Learning what a bacterial integrase asks of an antibody

The target is an integrase from bacteria, and the sequence shown may be only one domain of it. Integrases are enzymes that splice one piece of DNA into another.

Target sequence: MPKAKKPIVKNDDVIEVYVTKYALTTGIYKINAQISSKYPKLIRDVNFPDGFYRGNEWHTDFESAKITAQEMAKKKLKSLEKARDKINKLIFSEKFVVDRT

The binder is an antibody Fv, made of a heavy and a light variable domain. Residues are numbered sequentially along each chain as shown.

Starting heavy and light chains: VH: QVQLQQSGAELVRAGSSVKMSCKASGYTLTNNSMNWVKQRPGQGLEWIGYIRTFPGIISYNEKFKGKTTLTVDRSSSTAYMQLRSLTSEDAAVYFCARVEMTIDDDPFALSASWGQGTTLTVSS VL: DIQMTQTTSSLSASLGDRVTISCRASQDIEGLLNWYQQKPDGTVKLLIYYADNLESGVPSRFSGSGSGTDYSLTISNLEHEDIATYFCQQDEEDPLTFGGGTKLEIK

The site on the target mixes several characters. Strands carry Gln34, Ile35, Leu42, Ile43, Arg44, Phe52, Tyr53 and Arg54, while nearby loops supply Lys21, Tyr22, Ser36, Ser37, Lys38, Tyr39, Pro49 and Asp50. It therefore offers greasy patches, exposed aromatic rings, many positive charges and a few acids. The structures and binding effects described here are all computed predictions; none has been measured. Each step tries one or more mutations on the template, the best design so far, and asks how binding responds.

Does valine in place of light Asp91 weaken the interaction between the binder and the target? This residue sits in the third light-chain loop, where its side chain forms a salt bridge with the target's Arg54 and its backbone hydrogen-bonds to the same residue. Yes, the predicted interaction weakens greatly, and the template stays as it is. The model no longer places the binder firmly enough for new contacts to be read. A likely reason is that valine has no charge to offer an arginine.

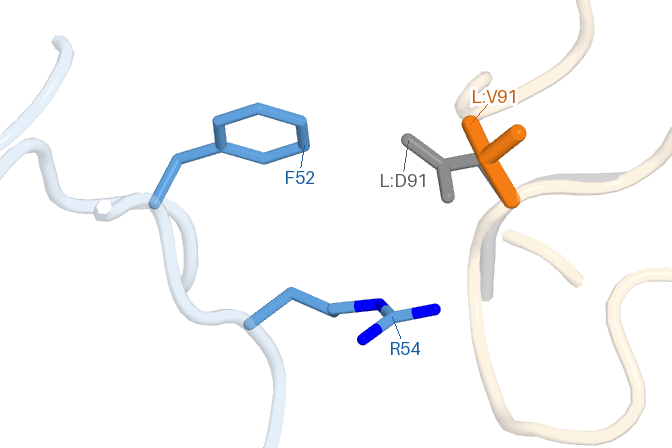
Valine in place of light Asp91, laid onto the earlier design's pose, with the target's Phe52 and Arg54; the old side chain is gray, the new one orange and the target's residues blue. Dashes in these pictures mark polar contacts in a single prediction; the text counts only contacts that most of the models share.

How would binding to the target shift if the binder took on tryptophan in place of heavy Thr30? This threonine, in the first heavy-chain loop, has no lasting contact with the target. Binding would probably not shift, so the template is kept. The modelled tryptophan does find neighbors, lying against the target's Ala4, Lys5 and Pro7. The contacts don't explain why this extra surface brings no predicted gain.

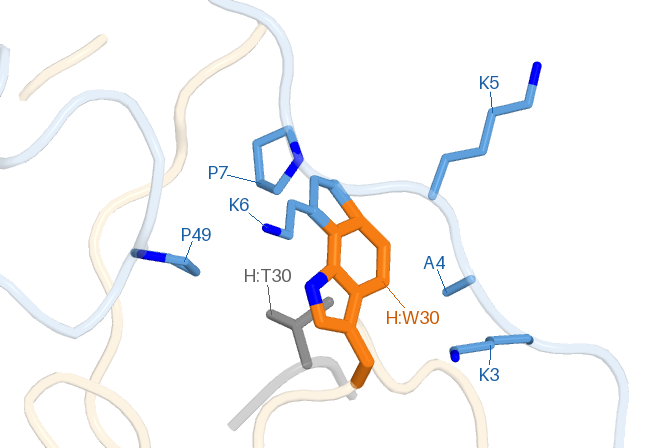
Tryptophan in place of heavy Thr30, with the target's Lys3, Ala4, Lys5, Lys6, Pro7 and Pro49.

What is the expected outcome of phenylalanine in place of heavy Asn32, relative to the template? The asparagine is in the same loop and also makes no steady contact. Binding is likely improved, and Phe32 joins the template. The new ring itself only grazes the target's Asp50. The changes lie elsewhere in the heavy chain: the backbone of Gly56 now hydrogen-bonds to Thr26 of the target, Ser59 rests on Tyr22 and Arg98 on Asp50, while Tyr50 gives up hydrogen bonds to Lys21 and Tyr22, and Arg52 gives up one to Tyr22. The benefit may be indirect, with the ring supporting neighboring loops, but the contacts don't settle it.

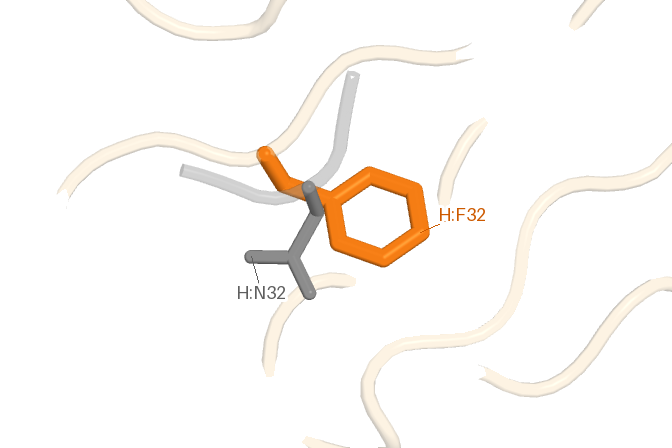
Phenylalanine in place of heavy Asn32, with no target residue close enough to be drawn.

Is there any binding penalty from arginine in place of heavy Ser59 together with alanine in place of light Gly31? Ser59, in the second heavy-chain loop, lies against the target's Tyr22; Gly31, in the first light-chain loop, just reaches Tyr39. No penalty is predicted, and no bonus either, so the template is unchanged. Arg59 still lies against Tyr22, Ala31 still brushes Tyr39, and light Asn53 picks up a hydrogen bond to Tyr39. Since both original contacts survive, a flat result is unsurprising, though the pair can't show what each mutation does alone.

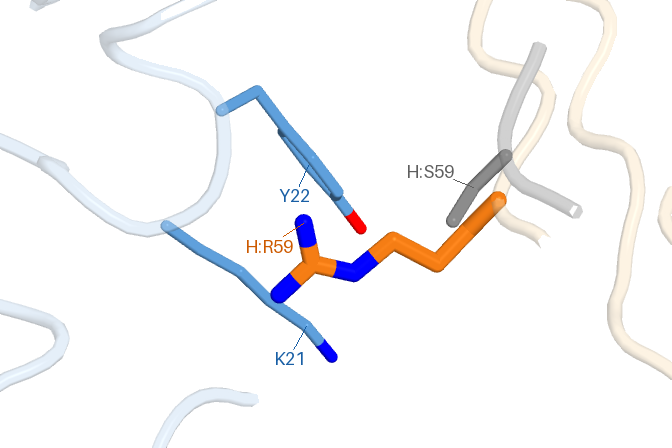
Arginine in place of heavy Ser59, with the target's Lys21 and Tyr22.

Would the template be better with glutamate in place of heavy Met101 and tryptophan in place of heavy Asp106? Both belong to the third heavy-chain loop. Met101 nestles against the target's Leu42, Arg44 and Phe52, and its backbone hydrogen-bonds to Arg44 and Pro49. Asp106 hydrogen-bonds to Ser37 and to the backbone of Lys38. No, the swap is a severe predicted setback, and the template stands. No reliable new contacts emerge. Glutamate probably brings unwelcome charge to a partly greasy spot, but the tryptophan may share the blame.

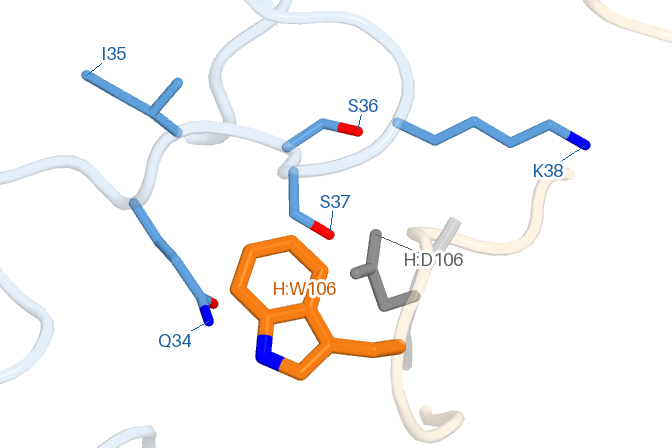
Tryptophan in place of heavy Asp106, with the target's Gln34, Ile35, Ser36, Ser37 and Lys38.

Do tyrosine in place of heavy Ser33 and histidine in place of heavy Arg98 raise binding? Both original residues meet the target's Asp50: Ser33 through a hydrogen bond and close packing, Arg98 through packing and a salt bridge. They don't; predicted binding falls steeply, and the template is retained. The variant's contacts can't be read with confidence. One plausible factor is that histidine, often uncharged, is a poorer partner for an aspartate than arginine, but the pair leaves the two effects tangled.

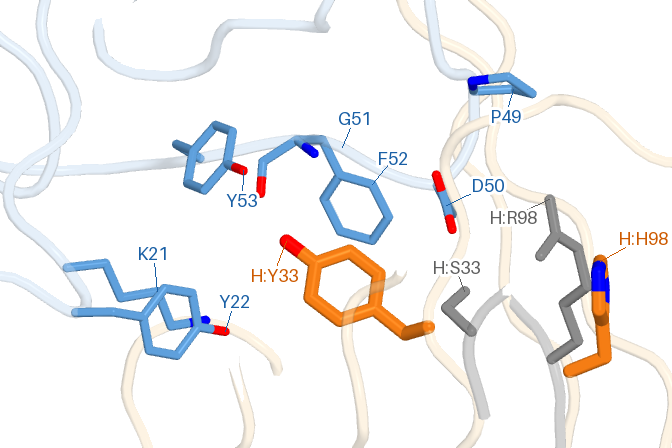
Tyrosine in place of heavy Ser33 and histidine in place of heavy Arg98, laid onto the earlier design's pose, with the target's Lys21, Tyr22, Pro49, Asp50, Gly51, Phe52 and Tyr53.

Does threonine in place of heavy Ser33 weaken the interaction? It is a much gentler change to the residue that bonds to the target's Asp50. Yes, and the predicted loss is large, so serine stays. Thr33 still packs against Asp50 and hydrogen-bonds to it, now through its backbone. Around it, heavy Tyr50 and Arg52 gain hydrogen bonds to Tyr22, while the contacts that arrived with Phe32 (Gly56 to Thr26, Ser59 to Tyr22, Arg98 against Asp50) disappear. Perhaps there is little room here for even a slightly bulkier side chain.

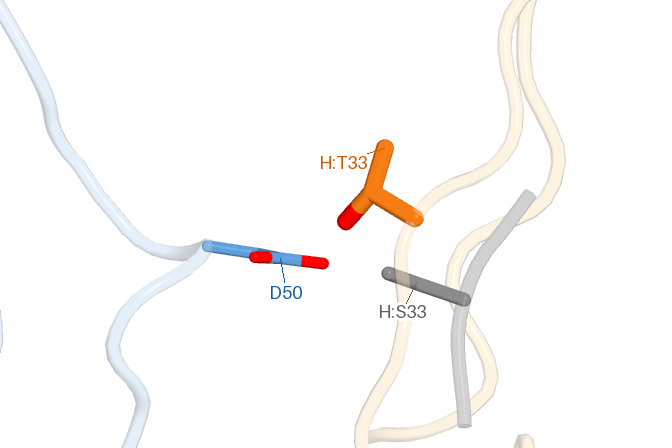
Threonine in place of heavy Ser33, with the target's Asp50.

How would binding shift with phenylalanine in place of heavy Ile103 and leucine in place of heavy Asp106? Ile103 packs against the target's Gln34, Arg44 and Val46, and Asp106 again hydrogen-bonds to Ser37 and the backbone of Lys38. It would likely weaken, and by a wide margin; the template holds. No dependable contacts replace the old ones. Leucine's side chain can't form hydrogen bonds, which may contribute, though the larger ring at 103 could also be at fault.

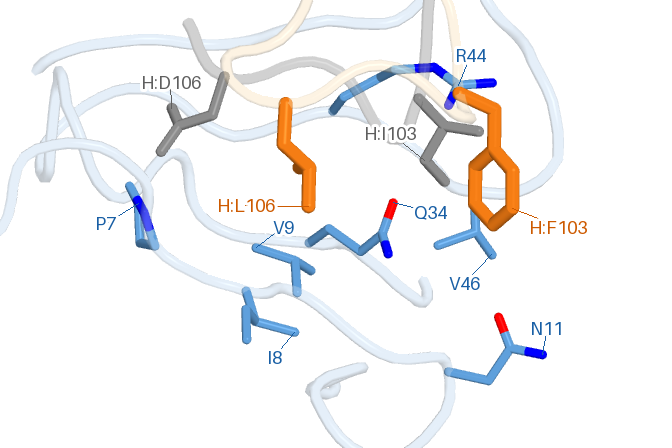
Phenylalanine in place of heavy Ile103 and leucine in place of heavy Asp106, with the target's Pro7, Ile8, Val9, Asn11, Gln34, Arg44 and Val46.

What is the expected outcome of glycine in place of light Asp94, relative to the template? This acid, in the third light-chain loop, forms salt bridges with the target's Lys21 and Arg54. Binding is likely impaired, and the aspartate remains. Gly94 makes no lasting contact, and light Leu32 loses its packing on Tyr39, although heavy Tyr50 now lies against Tyr22. The simplest reading is that two positive target residues lose a negative partner.

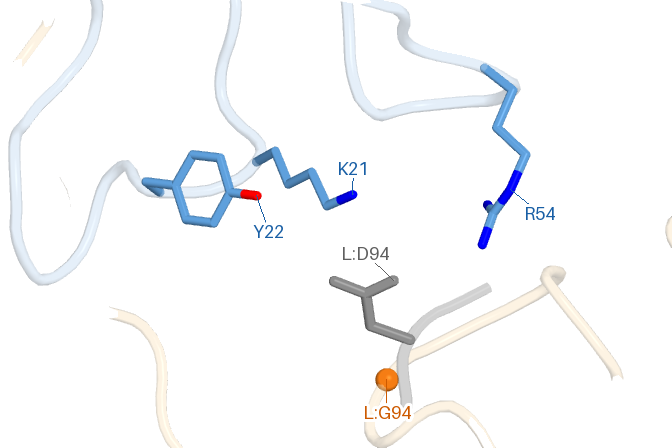
Glycine in place of light Asp94, with the target's Lys21, Tyr22 and Arg54.

Is there any penalty from glycine in place of heavy Ser33 combined with lysine in place of heavy Ser59? Ser33 holds the target's Asp50, and Ser59 rests on Tyr22. Yes, a heavy penalty is predicted, and the template is untouched. The new contacts can't be trusted. Glycine lacks the hydroxyl that serine can use for hydrogen bonding, and arginine at 59 was tolerated earlier in a different pair, so suspicion leans toward position 33 without proving it.

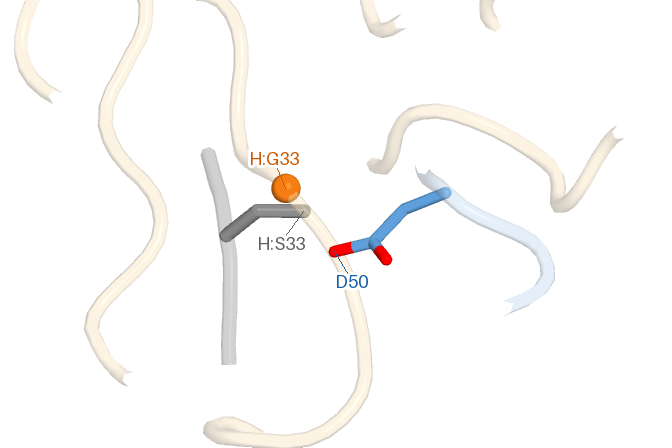
Glycine in place of heavy Ser33, laid onto the earlier design's pose, with the target's Asp50.

Would the template be better with tyrosine in place of heavy Phe108? This phenylalanine, in the third heavy-chain loop, covers a broad patch of the target: Gln34, Ile35, Ser36, Leu42, Ile43 and Arg44. No, it is a predicted setback, and phenylalanine stays. Tyr108 keeps contact only with Ser36. Nearby, Asp106 loses its hydrogen bond to Ser37, and Pro107 its packing on Lys38 and Tyr39. The added hydroxyl probably suits a partly greasy patch less well.

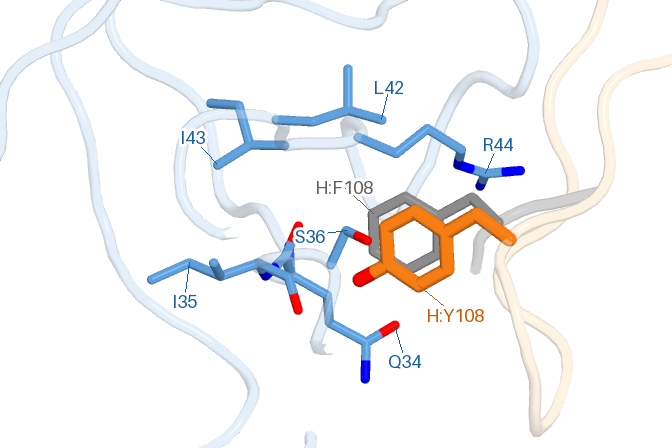
Tyrosine in place of heavy Phe108, with the target's Gln34, Ile35, Ser36, Leu42, Ile43 and Arg44.

Does the same tyrosine at heavy 108 raise binding when tyrosine also replaces heavy Arg52? Arg52, in the second heavy-chain loop, forms a salt bridge with the target's Asp50 and hydrogen-bonds to Tyr53; Phe108 covers the patch just described. It doesn't; predicted binding drops sharply, and the template remains. No clear contacts can be assigned. The fall is steeper than with the change at 108 alone, which hints that losing arginine's positive charge opposite Asp50 is costly too.

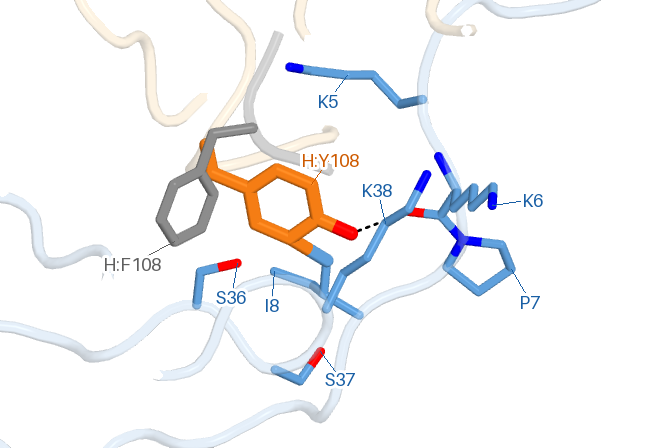
Tyrosine in place of heavy Phe108, with the target's Lys5, Lys6, Pro7, Ile8, Ser36, Ser37 and Lys38.

Does aspartate in place of light Tyr50 weaken the interaction? This tyrosine, in the second light-chain loop, packs on the target's Tyr39 and Leu42, and its backbone hydrogen-bonds to Tyr39. Yes, the interaction is predicted to weaken severely, so the tyrosine is kept. The model gives no settled contacts for the aspartate. A small charged group probably can't replace an aromatic ring against these neighbors.

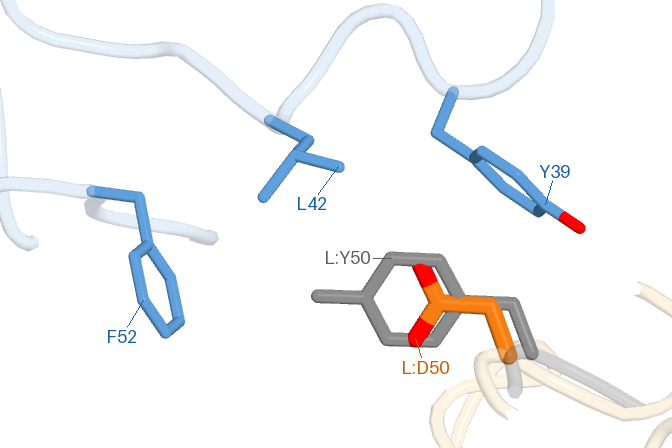
Aspartate in place of light Tyr50, laid onto the earlier design's pose, with the target's Tyr39, Leu42 and Phe52.

How would binding shift with leucine in place of heavy Ile57? The isoleucine, in the second heavy-chain loop, lies against the target's Tyr22 and Tyr29. It would likely weaken, and the template keeps its isoleucine. Leu57 still touches Tyr22 but trades Tyr29 for Thr26; heavy Ser59 also leaves Tyr22, and heavy Ile103 leaves Val46. As both side chains are greasy and equal in size, the difference in shape is the likelier cause.

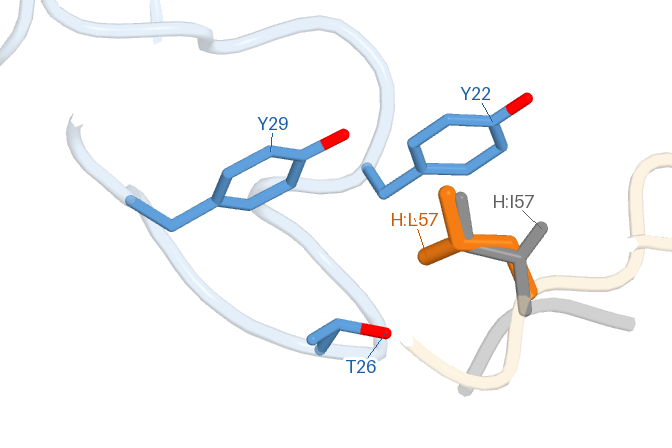
Leucine in place of heavy Ile57, with the target's Tyr22, Thr26 and Tyr29.

What is the expected outcome of aspartate in place of heavy Ser33 plus phenylalanine in place of light Asp94? Ser33 bonds to the target's Asp50, while Asp94 forms salt bridges with Lys21 and Arg54. Binding is likely far poorer than the template's, which carries on unchanged. No firm contacts can be described. Both mutations look unfavorable on charge: one sets an acid near an acid, the other removes an acid from positive partners. Their shares can't be separated.

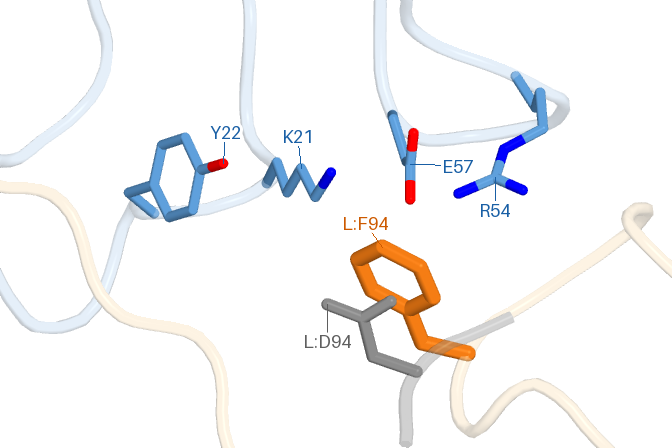
Phenylalanine in place of light Asp94, with the target's Lys21, Tyr22, Arg54 and Glu57.

Is there any penalty from tyrosine in place of light Leu32 along with tyrosine in place of light Glu55? Leu32, in the first light-chain loop, packs on the target's Tyr39 and Arg54; Glu55, in the second, has no steady contact. None; a bonus is predicted, and both tyrosines enter the template. Tyr32 packs on Arg54 but no longer on Tyr39, and Tyr55 still makes no lasting contact. Meanwhile heavy Arg52 packs on Asp50, and light Asn53 hydrogen-bonds to Tyr39. An aromatic ring can sit favorably against an arginine, which may help, but neither tyrosine can claim the gain alone.

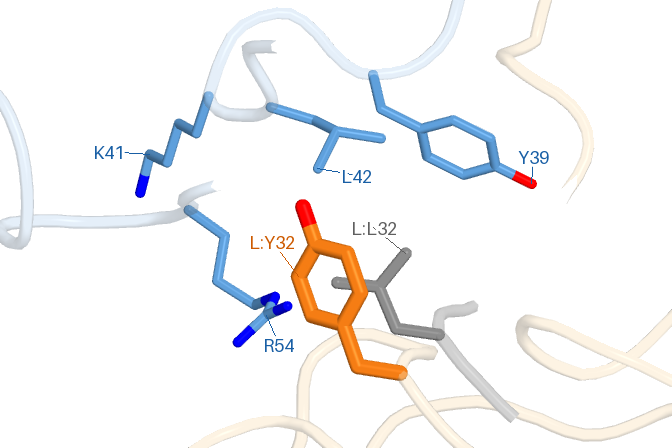
Tyrosine in place of light Leu32, with the target's Tyr39, Lys41, Leu42 and Arg54.

Would the template be better with glycine in place of heavy Asp106? Here the aspartate hydrogen-bonds to the target's Ser36 and Ser37, including the backbone of Ser37, and packs on Ser37. No, the change is a large predicted setback, and the aspartate stays. Gly106 scarcely reaches Ser37. Heavy Arg52 gains a hydrogen bond to the backbone of Asp50, but heavy Arg98 loses its packing there. Glycine has no side chain with which to replace the lost hydrogen bonds, the probable reason for the fall.

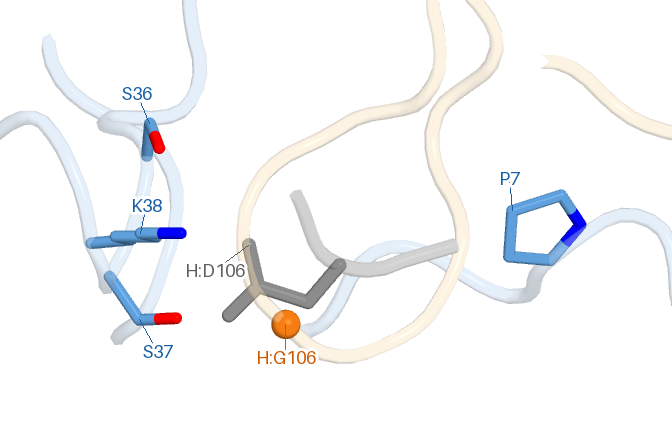
Glycine in place of heavy Asp106, with the target's Pro7, Ser36, Ser37 and Lys38.

The overall best design is therefore the starting antibody with phenylalanine at heavy 32 and tyrosine at light 32 and light 55. It is predicted to bind far better than the start, with moderate confidence in its modelled interface.

Final heavy and light chains: VH: QVQLQQSGAELVRAGSSVKMSCKASGYTLTNFSMNWVKQRPGQGLEWIGYIRTFPGIISYNEKFKGKTTLTVDRSSSTAYMQLRSLTSEDAAVYFCARVEMTIDDDPFALSASWGQGTTLTVSS VL: DIQMTQTTSSLSASLGDRVTISCRASQDIEGYLNWYQQKPDGTVKLLIYYADNLYSGVPSRFSGSGSGTDYSLTISNLEHEDIATYFCQQDEEDPLTFGGGTKLEIK

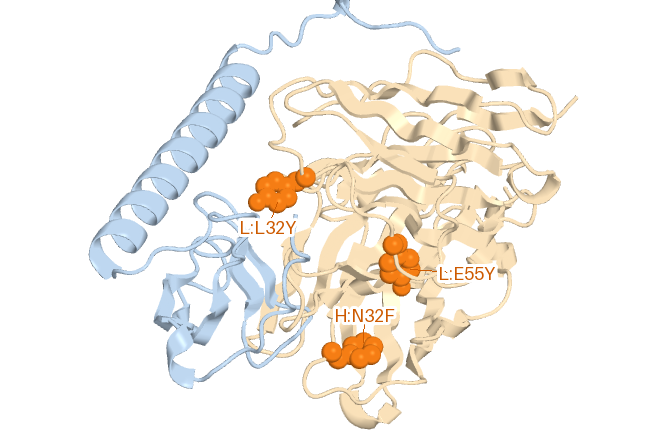
The whole final complex, with the target pale blue, the binder pale orange and the side chains that differ from the start shown as orange spheres.

What, then, does this target want from a binder? Around its Asp50, the predictions favor a small serine at heavy 33 and positive arginines at heavy 52 and 98. Threonine alone at 33 is costly, and every other replacement there fails in company; the case for each arginine also rests on paired mutations.

Over the patch from Gln34 to Arg44, they favor a purely greasy ring at heavy 108, with Met101 and Ile103 beside it, though those two were tested only in pairs. Next door, heavy 106 needs an aspartate that can hydrogen-bond to Ser36 and Ser37. Heavy 57 prefers isoleucine to leucine against the target's tyrosines.

On the light chain, acids at 91 and 94 answer the positive Arg54 and Lys21, and an aromatic tyrosine at 50 covers Tyr39 and Leu42. Tyrosine at light 32 looks promising beside Arg54, with the doubt that it arrived alongside another mutation.

The things to avoid are removing a charge that has an opposite partner, placing an acid near Asp50, and adding polarity to the greasy patch. Two further lessons temper these: new contact alone need not help, as tryptophan at heavy 30 shows, and a residue that hardly touches the target, like phenylalanine at heavy 32, can still improve the prediction.